A binder to this site on the ferredoxin from a Candidatus Woesearchaeota archaeon faced a mixed chemical problem. Isoleucine and leucine side chains lay among lysines and glutamates, on strands bordered by loops. Covering the nonpolar patches could release water favorably, but burying a neighboring charge without a partner could cost more than it returned.

The target sequence was: MGKKYKIIYDKKGCIGGTICADVAPDFWKMEGDIATLTKPSAQKNEEYEELIIDEKDLQINIEAAEGCPVYVIKIIDLETGEQIVPKPR

The starting binder was a nanobody, numbered here sequentially along its chain: QVQLQESGGGLVQAGGSLRLSCAASGYTISDDTVGWYRQAPGKEREFVAAILSLGGTHYADSVKGRFTISRDNAKNTVYLQMNSLKPEDTAVYYCAALDDSGLPRIYWGQGTQVTVSS

Here is the predicted structure of the unmutated complex.
């Protein structure tokens, strides 16, 4: 049943780490000092980027997001609204 | 109180068209992702289409090229234009709005029946 997840990336909170691009180069790259999503379907403005991904891409993007010490990447189950990353406290 | 109300469902012949609406009250849909899902009898609910807060659209492979999702912010409404309808599109269609500005919340409508006769 093709579950979908939303990535939302707060570019204004980015501190210039390269972890997400190292972990998940198919989804993340560095443009200058900050990461950006690589997929053409990603939507971007000055403040944030968003992308819908399929379940098969969930784990690698969890790993990319968890490598970031400031929680600028959220991953949310699109159907249930559950925040997968960062896990709620 | 947030409410989502689907409308525009009904009975249509194969090859026909319908336009579903998802009207929001107590919630501004322009800020967040809105999705359409459908559930046929005896089947799991499945993703149909979504429109992201920045306007990007996504479609299930089974509806690409036939369905179009759009948003009218002045009316606080999201639409699903369904063309070239097939009997396998028969289902209850639900809209859902994801508010991800803080801890995420999801809101579901009650559903509208679409029946496509051969």
């Amino acid at each position: 049943m093709g579950k979908k997840y939303k990535i939302i990336y707060d570019k204004k909170g980015c501190i210039g780490g390269t972890i997400c691009a190292d972990v998940a180069p198919d989804f993340w790259k560095m443009e200058g000092d900050i990461a950006t999503l690589t997929k053409p379907s990603a939507q971007k403005n000055e403040e944030y980027e968003e992308l819908i991904i399929d379940e098969k891409d969930l784990q690698i993007n969890i790993e990319a997001a968890e490598g970031c010490p400031v929680y600028v990447i959220k991953i949310i189950d699109l159907e249930t609204g559950e925040q997968i990353v960062p896990k709620p406290r | 109180q947030v409410q989502l109300q689907e409308s525009g469902g009904g009975l249509v012949q194969a090859g026909g068209s319908l336009r579903l609406s998802c009207a929001a009250s107590g919630y501004t849909i322009s800020d967040d992702t809105v999705g359409w899902y459908r559930q046929a009898p005896g089947k799991e609910r499945e993703f149909v289409a979504a429109i992201l807060s920045l306007g990007g659209t996504h479609y299930a492979d089974s509806v690409k090229g036939r369905f179009t999702i759009s948003r009218d912010n002045a009316k606080n409404t999201v639409y699903l234009q369904m063309n070239s309808l097939k009997p396998e599109d028969t289902a209850v269609y639900y809209c859902a709005a994801l508010d991800d500005s803080g801890l995420p919340r999801i809101y579901w409508g009650q559903g509208t029946q679409v029946t496509v006769s051969s």

All structures and outcomes below were predicted by a model, and none was tested experimentally. Each mutant was compared with the parent, meaning the best design up to that point. Swaps always refer to the binder.

## Mutant 1: L52K

L52, in CDR2, lay against the target's K6, E50 and I52. With lysine there, predicted binding was sharply reduced, and no reliable pose emerged. Lysine might have paired with the target's E50, but it probably lost nonpolar packing while bringing a like charge near K6.

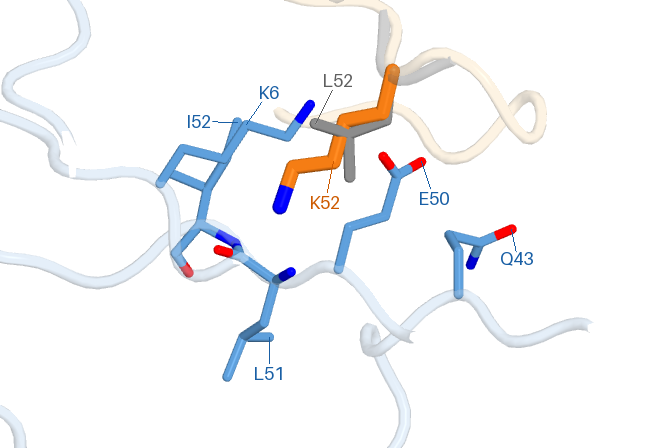
L52K is overlaid on the parent's pose near target K6, E50 and I52, with the old side chain gray, the new one orange and the target blue. Dashes in these pictures mark polar contacts in a single prediction; only those that persist from model to model count as bonds in the text.

## Mutant 2: G56Y

The backbone of G56, in CDR2, hydrogen-bonded to the target's Q43. Tyrosine left predicted binding essentially unchanged. The ring rested on target A42 and Q43, while the binder's S53 traded its bonds to E50 for one to Q43. Gains and losses may have cancelled, and the parent stayed.

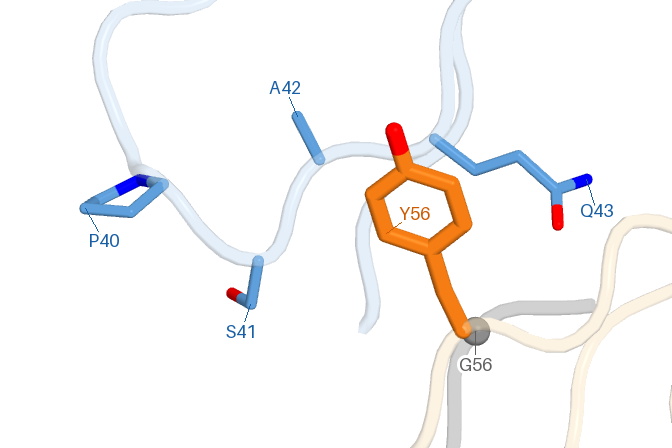
G56Y is shown beside target A42 and Q43.

## Mutant 3: S53K+P104V

S53, in CDR2, bonded to the target's E50 through both side chain and backbone, while P104, in CDR3, touched target I76 and Q83. Predicted affinity hardly moved, so neither swap was kept. K53 retained the backbone bond and leaned on target Y48. V104 preserved proline's contacts and added G81, plausibly because it was also compact and nonpolar.

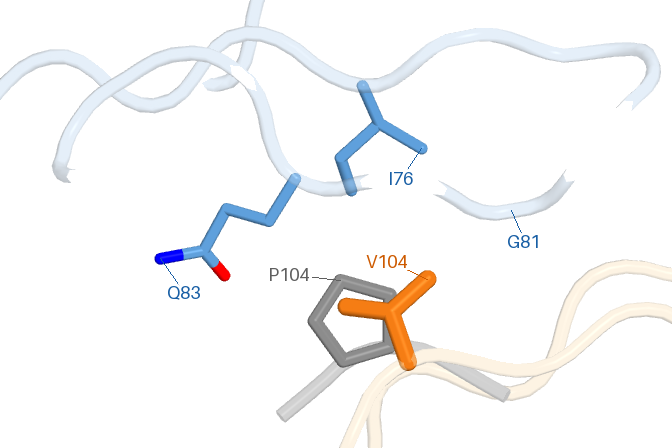
P104V is shown with target I76, G81 and Q83.

## Mutant 4: D100G+I106Y

In CDR3, D100 formed a salt bridge with the target's K6, touched I8 and I76, and bonded to K74 through its backbone. I106 covered the target loop from E79 to G81. Predicted affinity decreased steeply, and the model could not place the binder with confidence. Losing the charge pair, crowding the loop, or both could have been responsible.

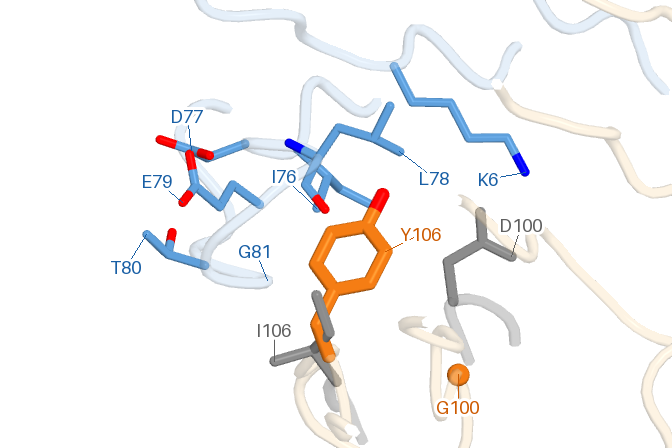
D100G+I106Y is overlaid on the parent's pose near target K6, I76 and E79 to G81.

## Mutant 5: A50L+S53T

The binder's A50, in CDR2, only grazed target I52 and L78, and S53 held target E50. This pair made no appreciable difference to predicted binding and was set aside. L50 reached target I52, while T53 kept only the backbone bond to E50. A little extra packing may have offset the lost side-chain bond.

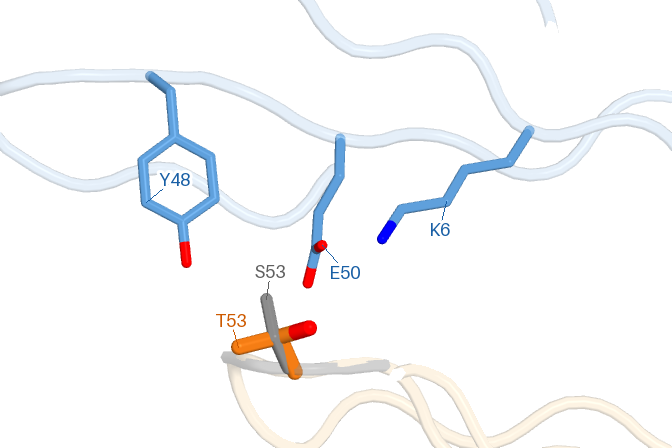
S53T is shown among target K6, Y48 and E50.

## Mutant 6: L54V+D100V

L54, in CDR2, nestled among the target's Q43, K44, N45, Y48 and E50, and D100 paired with target K6. The result was a large drop in predicted affinity, with no dependable pose. Valine was shorter than leucine and lacked aspartate's charge, so either swap could have weakened its loop's hold.

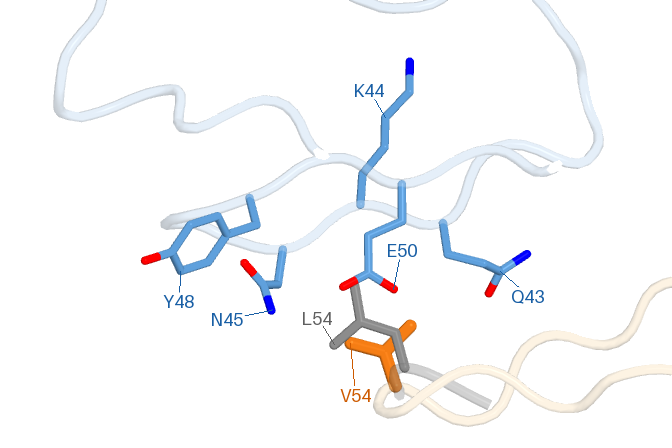
L54V is shown with target Q43, K44, N45, Y48 and E50.

## Mutant 7: P104S

The ring of P104 sat on the target's I76 and Q83. Serine reduced predicted binding. It still touched I76 and gained a hydrogen bond to the backbone of target G81, but the Q83 contact went, as did that between the binder's L103 and target P88. Since valine had been tolerated in mutant 3, nonpolar bulk seemed more useful here than an extra polar bond.

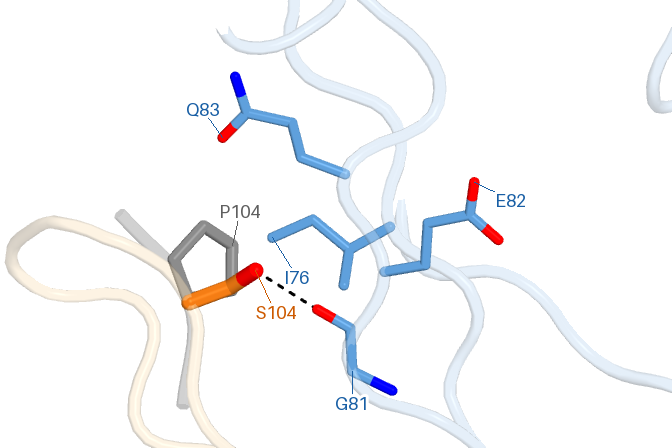
P104S is shown near target I76, G81 and Q83.

## Mutant 8: T28S+S101R

Neither T28 in CDR1 nor S101 in CDR3 made a lasting contact with the target. Predicted binding was improved, and this mutant became the parent, carrying both swaps forward. S28 and R101 also lacked steady contacts, so the interface offered no explanation, and neither swap could be credited alone.

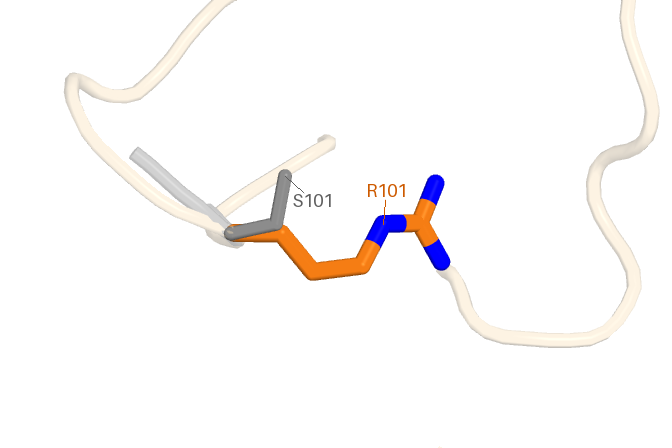
S101R is shown, with no target residue near enough to draw.

## Mutant 9: I106A

I106 lay across the target's E79, T80 and G81. Trimming it to alanine greatly decreased predicted affinity and left the pose uncertain. A methyl group probably could not cover this loop. Tyrosine had also fared poorly, though alongside another swap, so the position may have needed a particular shape as well as bulk.

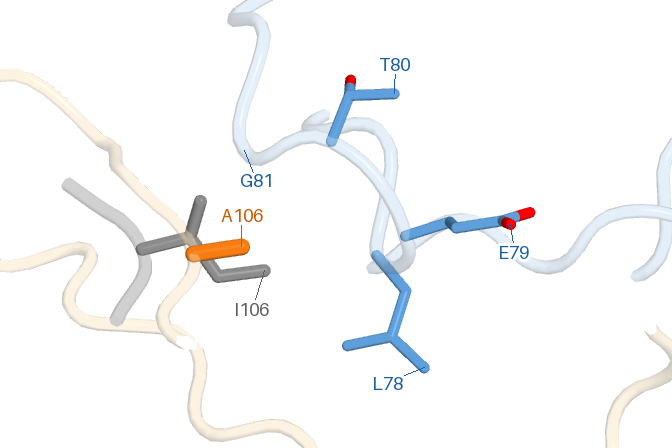
I106A is shown against target L78 to G81.

## Mutant 10: S53N

S53 made hydrogen bonds to the target's E50. With asparagine, predicted binding was about the same, and serine stayed. N53 kept the backbone bond and formed a new bond to target K6. Lysine and threonine had preserved that backbone bond too, which suggested why this position accepted varied side chains.

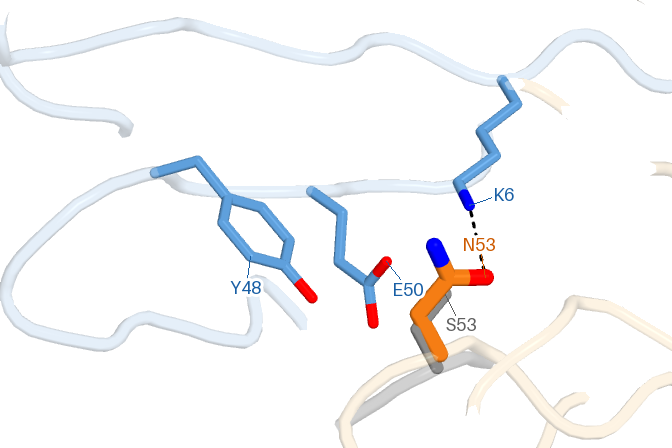
S53N is shown with target K6, Y48 and E50.

## Mutant 11: T33F

T33, in CDR1, hydrogen-bonded to the target's K6. Phenylalanine brought no real change in predicted affinity and was not retained. It packed against target I52 and L78, while the binder's D32 picked up a salt bridge to K6. The binder's F47 lost its contact with L78, so the ring seemed mainly to redistribute interactions.

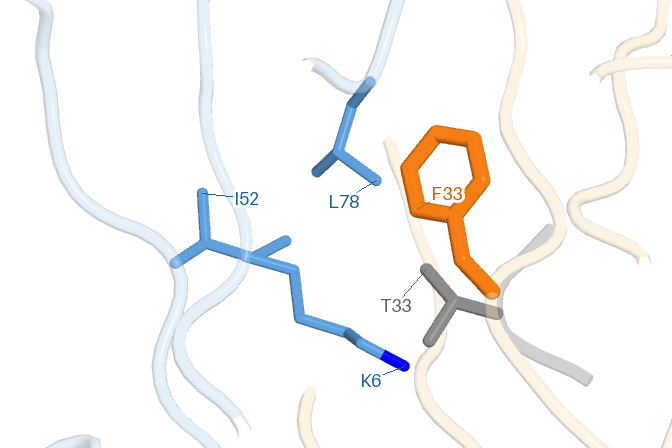
T33F is shown near target K6, I52 and L78.

## Mutant 12: L52F+P104E

In this parent, L52 touched target E50 and I52, and P104 touched target I76 and Q83. Predicted binding was much reduced, and no convincing complex formed. Phenylalanine may have been too large for leucine's space, or glutamate too polar beside I76. The pairing prevented separating these explanations.

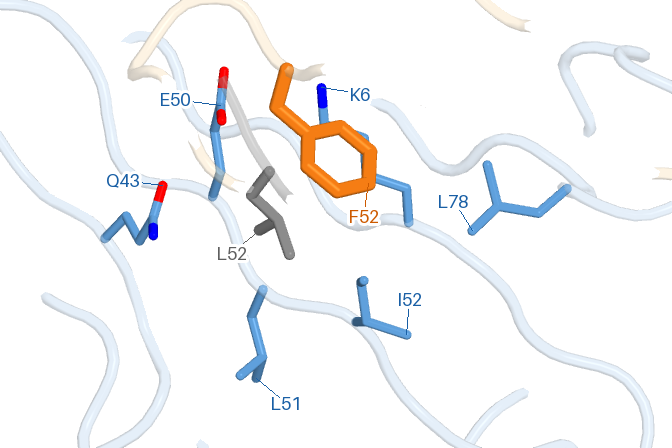
L52F is shown among target K6, E50, I52 and L78.

## Mutant 13: L52R+L103P

L52 rested on the target's E50 and I52, while L103, in CDR3, reached target P88. Predicted affinity fell heavily, with the binder's placement unresolved. Arginine probably posed the same charge problem as lysine in mutant 1, although proline could also have distorted the CDR3 backbone.

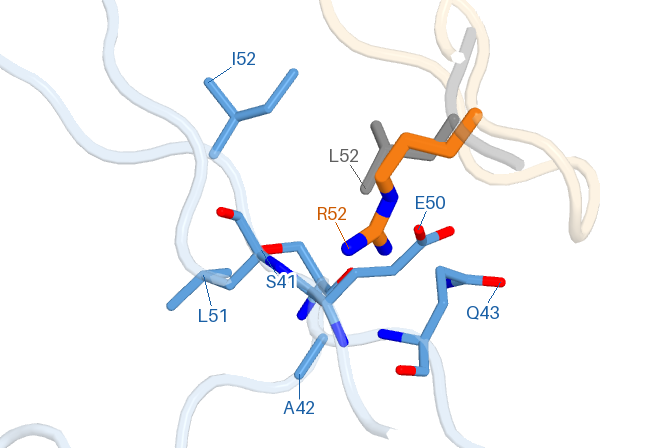
L52R is overlaid on the parent's pose near target Q43, E50 and I52.

## Mutant 14: G102D

G102, in CDR3, used its backbone to hydrogen-bond to the target's K74. Predicted binding stayed level, and the parent was kept. D102 preserved the bond but made no salt bridge with the lysine. Opposite charges near each other apparently offered little unless their side chains actually met.

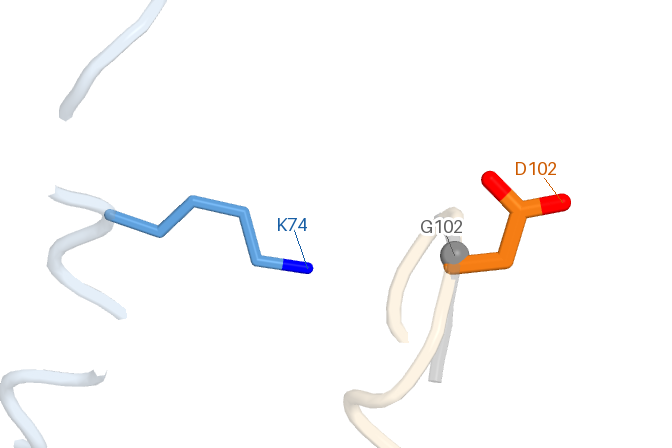
G102D is shown beside target K74.

## Mutant 15: G56S

G56 offered a backbone hydrogen bond to the target's Q43. Serine caused a large decrease in predicted affinity. It touched Q43 but no longer made that bond. Tyrosine had lost the same bond without penalty in an earlier parent, so the contacts did not explain this result, and a strict need for glycine could not be inferred.

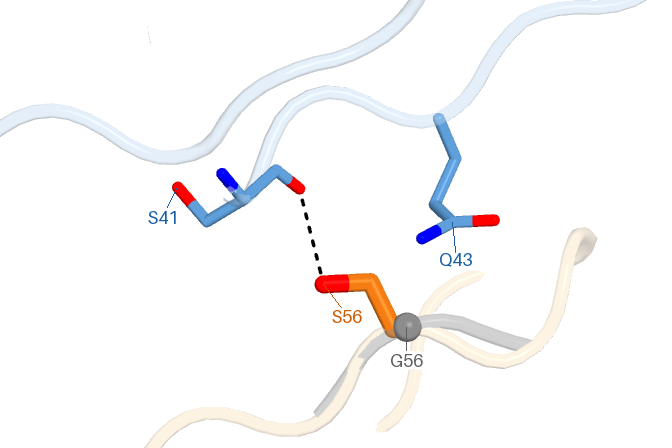
G56S is shown with target S41 and Q43.

## Mutant 16: L52S+L98S

L52 covered the target's E50 and I52, and L98, in CDR3, covered target I76. Predicted binding was severely reduced, without a trustworthy pose. Two small hydroxyl side chains probably left both target isoleucines poorly covered, though the share of each swap was unknown.

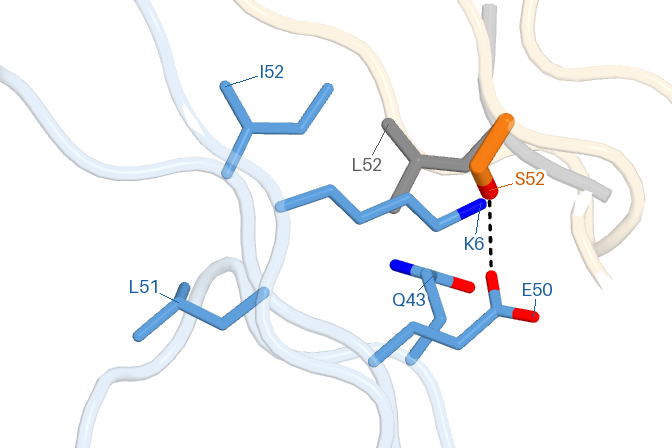
L52S is shown near target K6, E50 and I52.

## Mutant 17: S53N+L54W

S53 bonded to the target's E50, and L54 filled the space lined by target Q43 to N45, Y48 and E50. Predicted affinity decreased markedly, and the model settled on no clear pose. Because S53N alone had been neutral in this parent, suspicion fell on tryptophan, whose double ring may have overfilled that space.

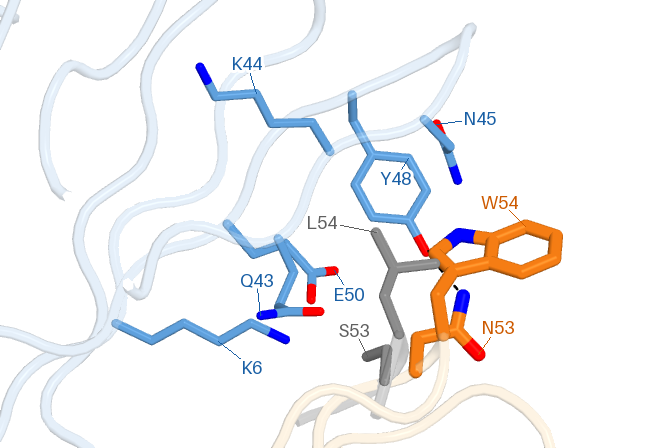
S53N+L54W is shown with target K6, Q43 to N45, Y48 and E50.

## Mutant 18: H58N

H58, in CDR2, touched the target's I52. Asparagine increased predicted affinity, making this mutant the new parent. N58 kept the I52 contact and added a hydrogen bond to target K4. Elsewhere, the binder's T33 reached target L78, and its Y37 bonded to the backbone of E79. The smaller amide probably suited the lysine while allowing a closer fit.

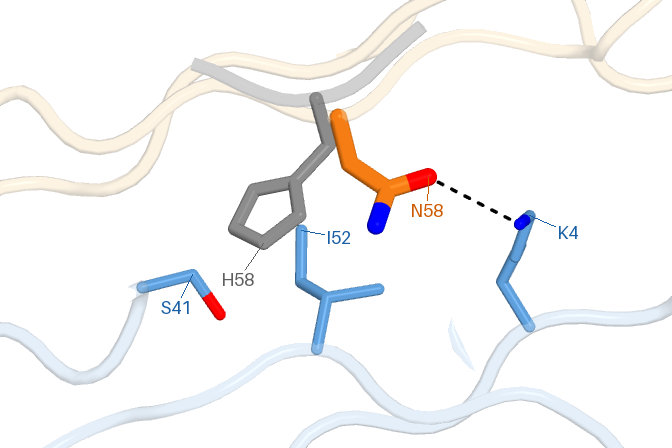
H58N is shown with target K4, S41 and I52.

## Mutant 19: L54K+Y59G

L54 packed among target Q43 to N45, Y48 and E50, with a backbone bond to E50, whereas Y59, also in CDR2, only brushed target K4. Predicted binding was reduced, so both swaps were dropped. K54 contacted only Q43, and the binder's S53 left target Y48 and E50 for Q43 as well. Lysine probably shifted the loop out of leucine's niche, although glycine at 59 may also have loosened it.

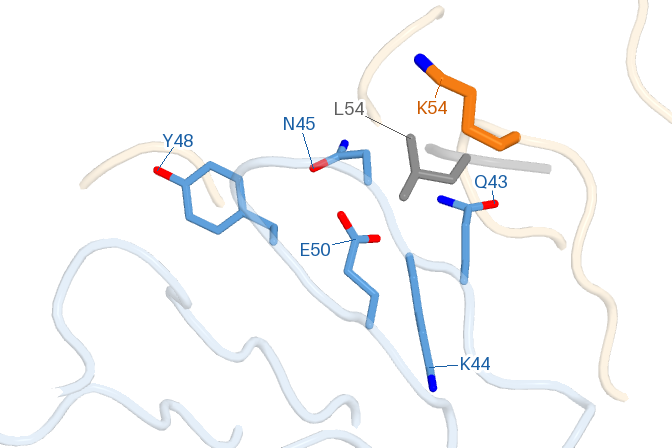
L54K is shown with target Q43 to N45, Y48 and E50.

## The resulting design

Mutant 18 was the best overall, carrying T28S+S101R+H58N. Its predicted binding was greatly improved over the start, and its interface was modelled with confidence.

Its sequence was: QVQLQESGGGLVQAGGSLRLSCAASGYSISDDTVGWYRQAPGKEREFVAAILSLGGTNYADSVKGRFTISRDNAKNTVYLQMNSLKPEDTAVYYCAALDDRGLPRIYWGQGTQVTVSS

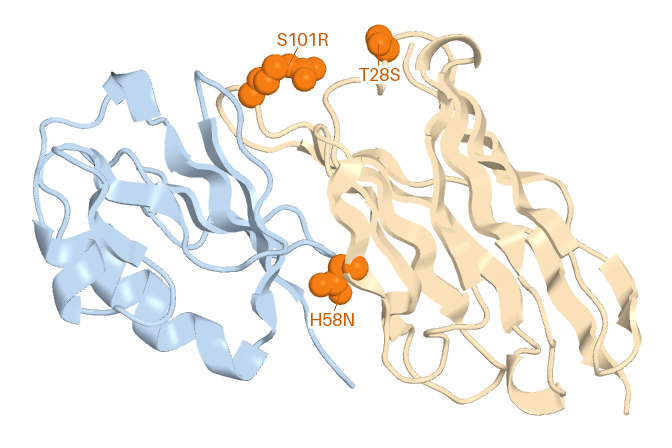
The final complex is shown with the target pale blue, the binder pale orange and the changed side chains as orange spheres.

## What the target wanted

The predictions favored medium-sized aliphatic side chains at the main packing positions: binder L52 on target I52 and E50, L54 beside target Y48, and I106 over target E79 to G81. Binder position 104 seemed to need a compact nonpolar residue against target I76, which L98 also covered. Evidence for L54 and L98 came only from paired swaps.

Around this packing, the predictions favored well-placed polar partners: binder N58 for target K4 and, less certainly, D100 for target K6. The framework residues Y37, R45, F47 and W108 engaged target L78 and E79 but were never varied. Binder positions 33, 53 and 102 tolerated the swaps tried, while S28 and R101 helped as a pair for unexplained reasons.

The changes to avoid, by these predictions, were positive charge at binder position 52, alanine at 106, serine at 56 or 104, and probably a change of size or charge at 54.